Mutations in a minibinder against a bacterial cytochrome c

This site on cytochrome c from a Xanthomonadales bacterium posed a mixed chemical problem: a binder had to cover nonpolar helical side chains while accommodating the charged and amide groups around them.

Target sequence: MPLISPFRLRAQRLGLVAALLLASTSLAAQSVRPDQAIEYRQSVYQVILWNFQPLGAMARGRIPFDRTTFRRHAQRLANLSGHLLEGFPEGSDSGAETAAKAEIWENWADFESKMNDFRKASRELAVASRTEDFEALKTRFGAVGGTCKACHDSYKID

Starting binder, 92 residues: MLTPARRRALRRFFRATRRFKRRARETGDLREAARRFRRAVARIERDNGRSAFRYIRRSARNIDKLEDEYVPDGDGDDEDIELFFILFDFFF

All structures were computed, and each effect was judged from a modelled interface rather than measured. Residues below belong to the binder unless labelled as the target's.

1. The first step combined Y55T, F90L and F92L. Y55 in helix 3 had contacted target E97, A99 and K156; F90 in helix 4 and the terminal F92 had packed broadly, both reaching target Y45 and H152. The set was predicted to weaken binding and was discarded. T55 held only target E97, L90 lost target F52, C148 and H152, and L92 made only glancing contact. Lost aromatic surface was a plausible cause.

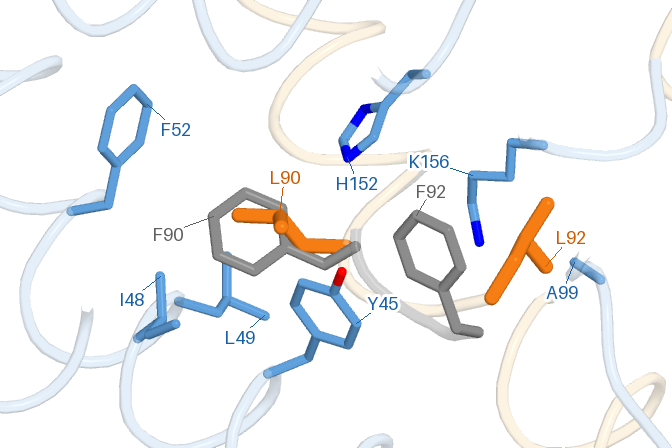
F92L and F90L near target Y45, F52 and H152, with the old binder overlaid on the new pose (old side chains gray, new orange, target blue). Only one of the repeated predictions is pictured each time, with dashes for its possible hydrogen bonds; a bond that most other predictions lack is treated as absent in the text.

2. R54Y replaced a helix 3 arginine that formed a salt bridge with target E39 and a backbone hydrogen bond to target E97. Predicted binding was essentially unchanged, and R54 stayed. The tyrosine merely grazed target E97, suggesting that the salt bridge was dispensable.

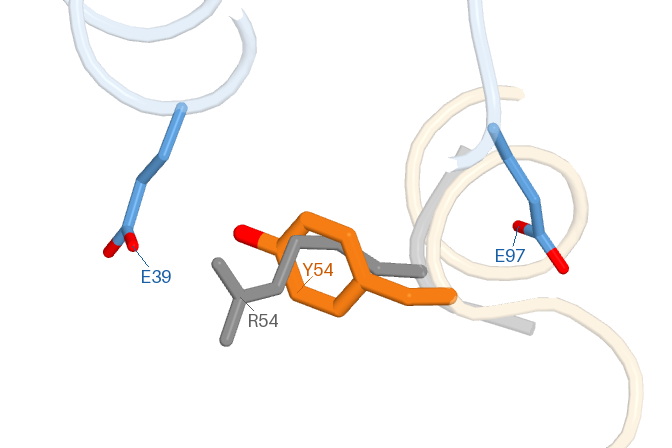
R54Y beside target E39 and E97.

3. F92I alone altered the terminal residue, whose ring had lain among target Y45, F88, I104, H152 and Y155. It was predicted to weaken binding and was dropped. I92 contacted only target K156; a short, branched side chain probably could not span the same surface.

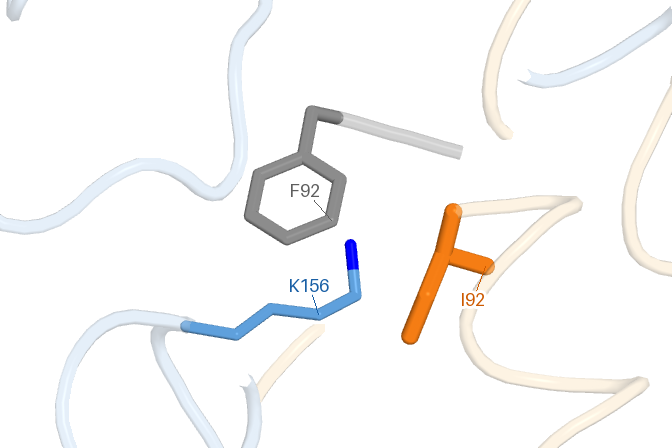
F92I beside target K156, with the old binder overlaid on the new pose.

4. F92E put a carboxylate in place of the same ring. Modelled binding weakened, so F92 remained. The glutamate paired with target R41 and hydrogen-bonded to target Q42 and T98, but these polar contacts apparently did not repay the lost aromatic packing.

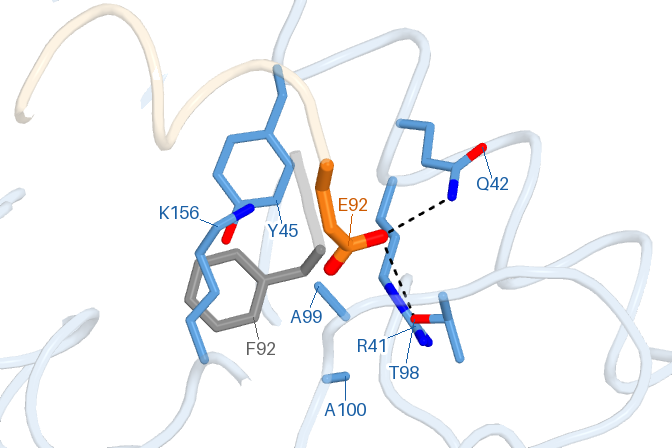
F92E among target R41, Q42, Y45 and T98.

5. L87E and F91I changed helix 4, where L87 had touched target L49, F52 and Q53, and F91 target Q42, Y45, Q46 and L49. The pair was predicted to strengthen binding and became the running best. E87 kept the leucine's partners, perhaps using its methylene groups while leaving the charge solvated. I91 lost target L49 but gained a backbone hydrogen bond to target K156. Neither mutation could be credited separately.

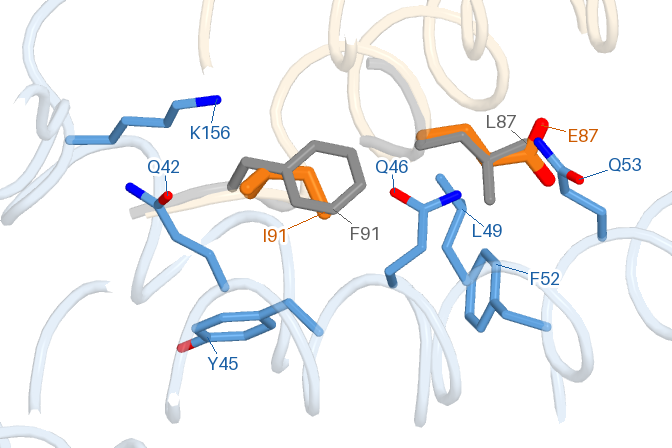
L87E and F91I facing target Y45, L49, F52 and K156.

6. M1R, L2V and R54H came together. At the N terminus, M1 had brushed target G95 and L2 had rested on target A96 and E97; R54 still paired with target E39. Predicted binding hardly moved, and none was kept. R1 had no stable partner, V2 retained target A96 and H54 lost the salt bridge, so the forfeited contacts seemed peripheral.

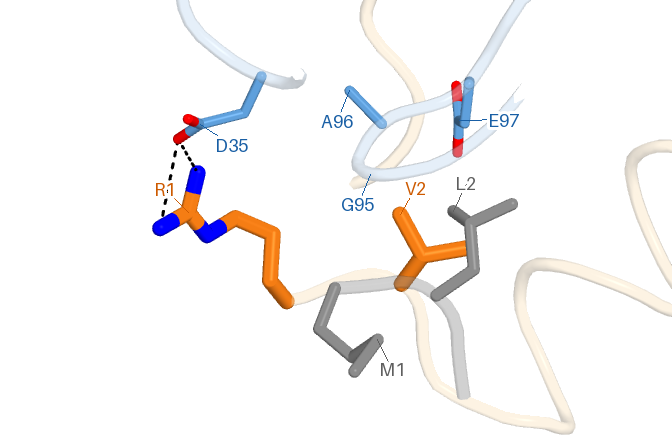
M1R and L2V near target G95, A96 and E97.

7. This step joined R6Q, G76Y and E87P. R6 in helix 1 had grazed target E97, loop residue G76 had no lasting contact, and E87 lay against target L49, F52 and Q53. The set was predicted to weaken binding greatly and was rejected. The complex could not be modelled reliably, leaving new contacts unknown. Proline, lacking a backbone amide hydrogen, may have disrupted helix 4.

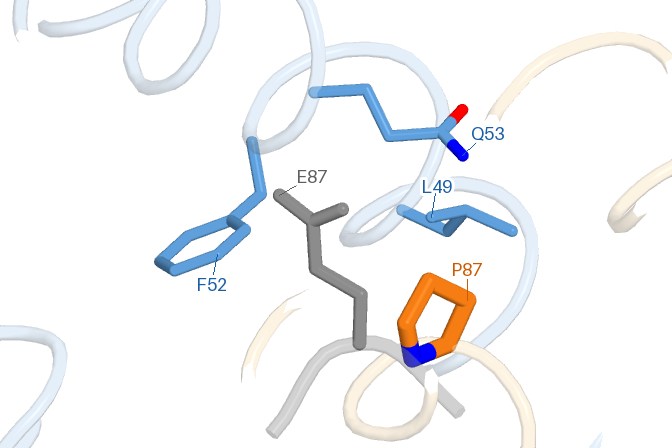
E87P with target L49, F52 and Q53.

8. K65V, V71W and D89N followed. K65 in helix 3 had contacted target W50 and Q53, loop residue V71 had skimmed target R62, and D89 in helix 4 had formed a salt bridge with target K156. Binding was predicted to weaken, and the running best stood. V65 and W71 had no steady partners, while N89 touched target K156 without the charge pairing. Removing either charged side chain could have been responsible.

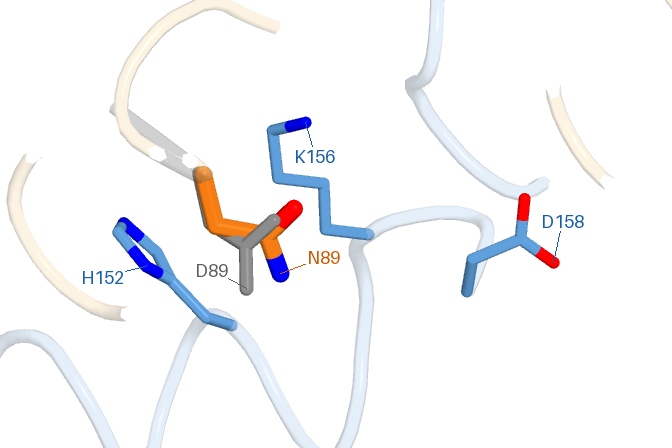
D89N near target H152, K156 and D158.

9. F85I changed a helix 4 residue with no persistent target contact. It was predicted to strengthen binding and was carried forward. I85 was equally uninvolved, and although neighbouring D89 and F90 shifted their interactions, the contacts did not explain the gain.

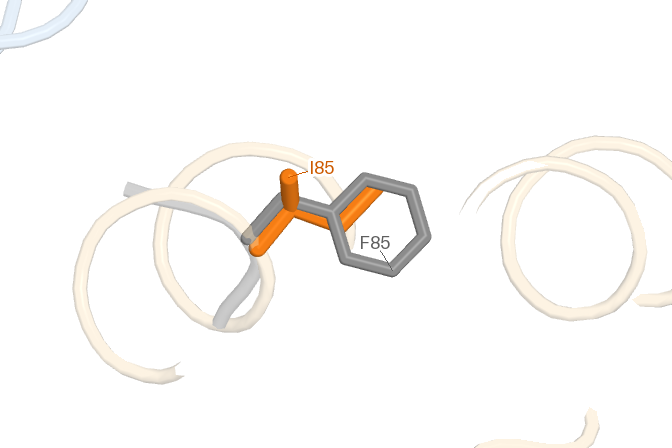
F85I, with no target residue near enough to draw.

10. Y55R and Y70F altered two helix 3 tyrosines, the first lying against target Q42 and E97, the second against target Q53 and A57. Together they weakened predicted binding and were set aside. R55 hydrogen-bonded to target Q42 but left target E97, and F70 made only a backbone hydrogen bond to target R62. Reduced ring packing may have been the cost.

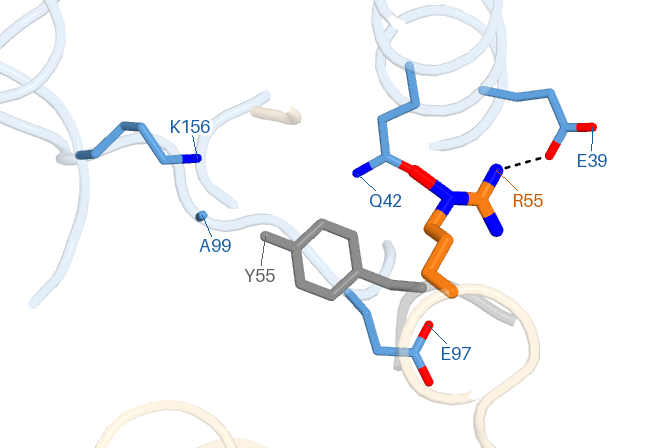
Y55R near target Q42, E97 and A99.

11. F53S and F90M were combined with the reversion I91F. Loop residue F53 had leaned on target E97, F90 on target Y45, I48, L49 and F52, and I91 on target Q42 and Y45. This design, predicted to strengthen binding, became the running best. S53 hydrogen-bonded to target E97, M90 preserved the ring's partners and added a backbone hydrogen bond to target Q46, and F91 met target L49. A hydroxyl plausibly suited the carboxylate, and flexible methionine the nonpolar patch, but their effects were not separated.

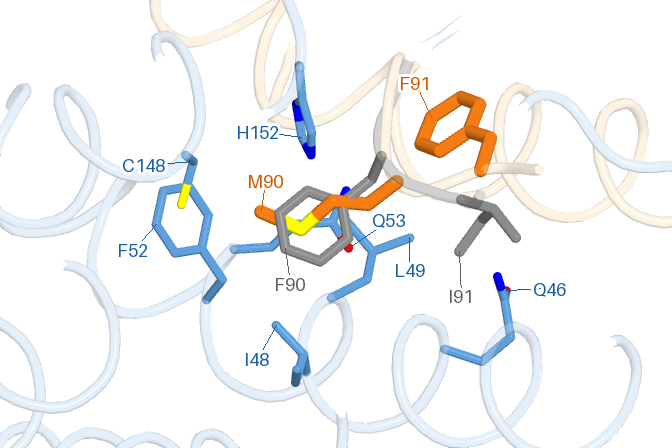
F90M and I91F beside target Q46, I48, L49 and F52.

12. Y55F removed the hydroxyl from a residue that touched target Q42, E97 and T98 and hydrogen-bonded to the backbone of target A99. Modelled binding stayed about level, and Y55 was retained. F55 still covered target E97 and T98, implying that the hydroxyl added little.

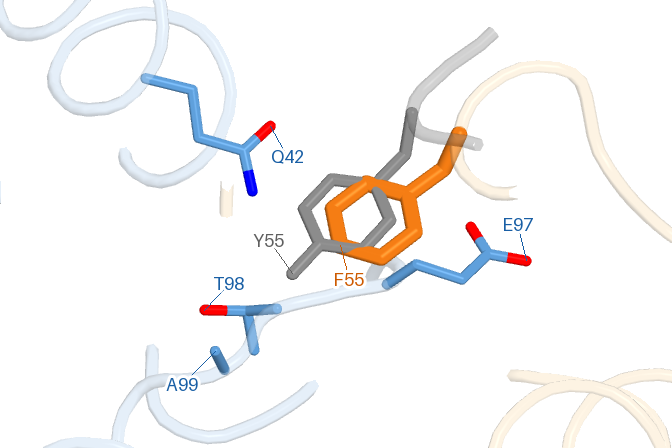
Y55F with target Q42, E97, T98 and A99.

13. Y55R replaced that same tyrosine, now alongside F88L at a helix 4 position without stable target contact. A large weakening of binding was predicted, and both were discarded. R55 kept only target Q42, and L88 gained no partner. Losing the ring against the target loop was consistent with steps 1 and 10, although F88L could have acted through the binder's fold.

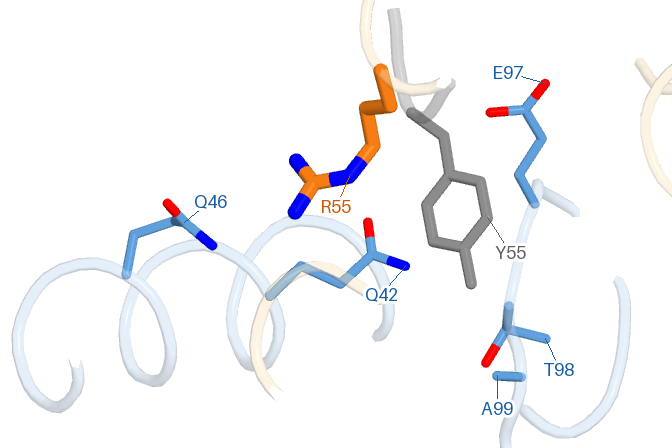
Y55R near target Q42, E97 and T98.

14. The next step made R58A, E79I and F92D. R58 in helix 3 had no steady partner, E79 in helix 4 paired with target R60, and F92 by now only brushed target A99 and K156. The set was predicted to weaken binding sharply and was not adopted. A58 grazed target Q46, and D92 gained contacts including a salt bridge with target R41. However, both I79 and nearby D77 were left unpaired with target R60, which may have outweighed those gains.

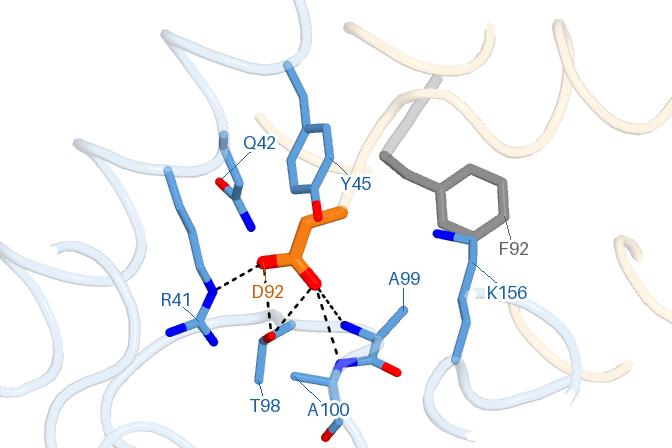
F92D near target R41, Q42 and T98, with the old binder overlaid on the new pose.

15. Y70F was tested alone, at the tyrosine resting on target Q53 and A57. No appreciable change in binding was predicted, and Y70 stayed. F70 moved onto target R60, while salt bridges from D77 and E79 to target R60, and from D80 to target R62, disappeared. Either the new packing compensated, or those bridges mattered less than step 14 suggested.

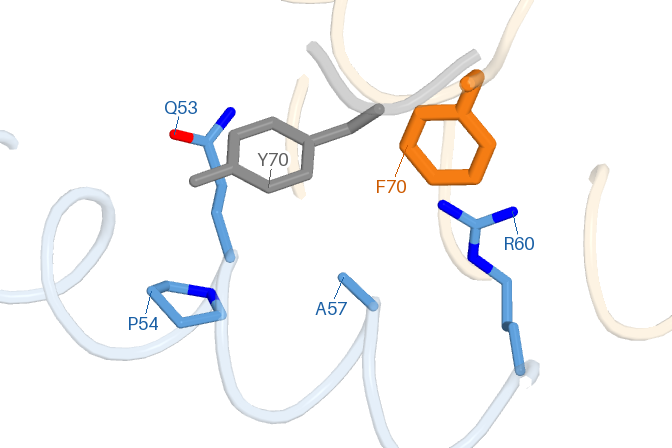
Y70F near target Q53, A57 and R60.

16. K21Y and E87I changed a helix 1 lysine that skimmed target D158 and the glutamate lying on target L49 and F52. The pair was predicted to weaken binding and was dropped. Y21 remained marginal, and I87 kept both partners and added target Q53, so the contacts offered no clear explanation.

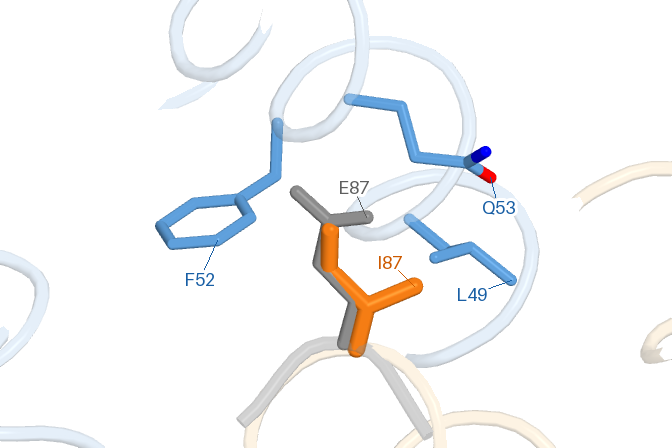
E87I against target L49, F52 and Q53.

The best design overall came from step 11 and carried F53S, F85I, L87E and F90M. It was predicted to bind far more strongly than the start, with a confidently modelled interface.

Final sequence: MLTPARRRALRRFFRATRRFKRRARETGDLREAARRFRRAVARIERDNGRSASRYIRRSARNIDKLEDEYVPDGDGDDEDIELFIIEFDMFF

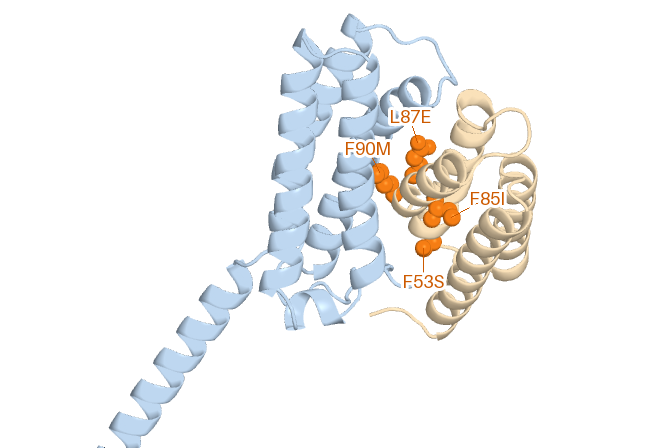
The final complex, with the target pale blue, the binder pale orange and side chains differing from the start as orange spheres.

The predictions favored a binder whose helix 4 laid nonpolar L83, I86, M90 and F91 across the surface around target L49 and F52. Acidic D77, E79, D80, E82 and D89 bordered it, facing target R60, R62, K149 and K156, although not every salt bridge appeared necessary. The target loop around E97 seemed best served by an aromatic ring at binder position 55. Isoleucine was favored over phenylalanine at 85, whereas serine at 53, glutamate at 87 and methionine at 90 were supported only in combinations. The predictions argued against replacing F92, despite its slight final contact, and, on evidence from combined mutations, against arginine at 55 and proline or isoleucine at 87.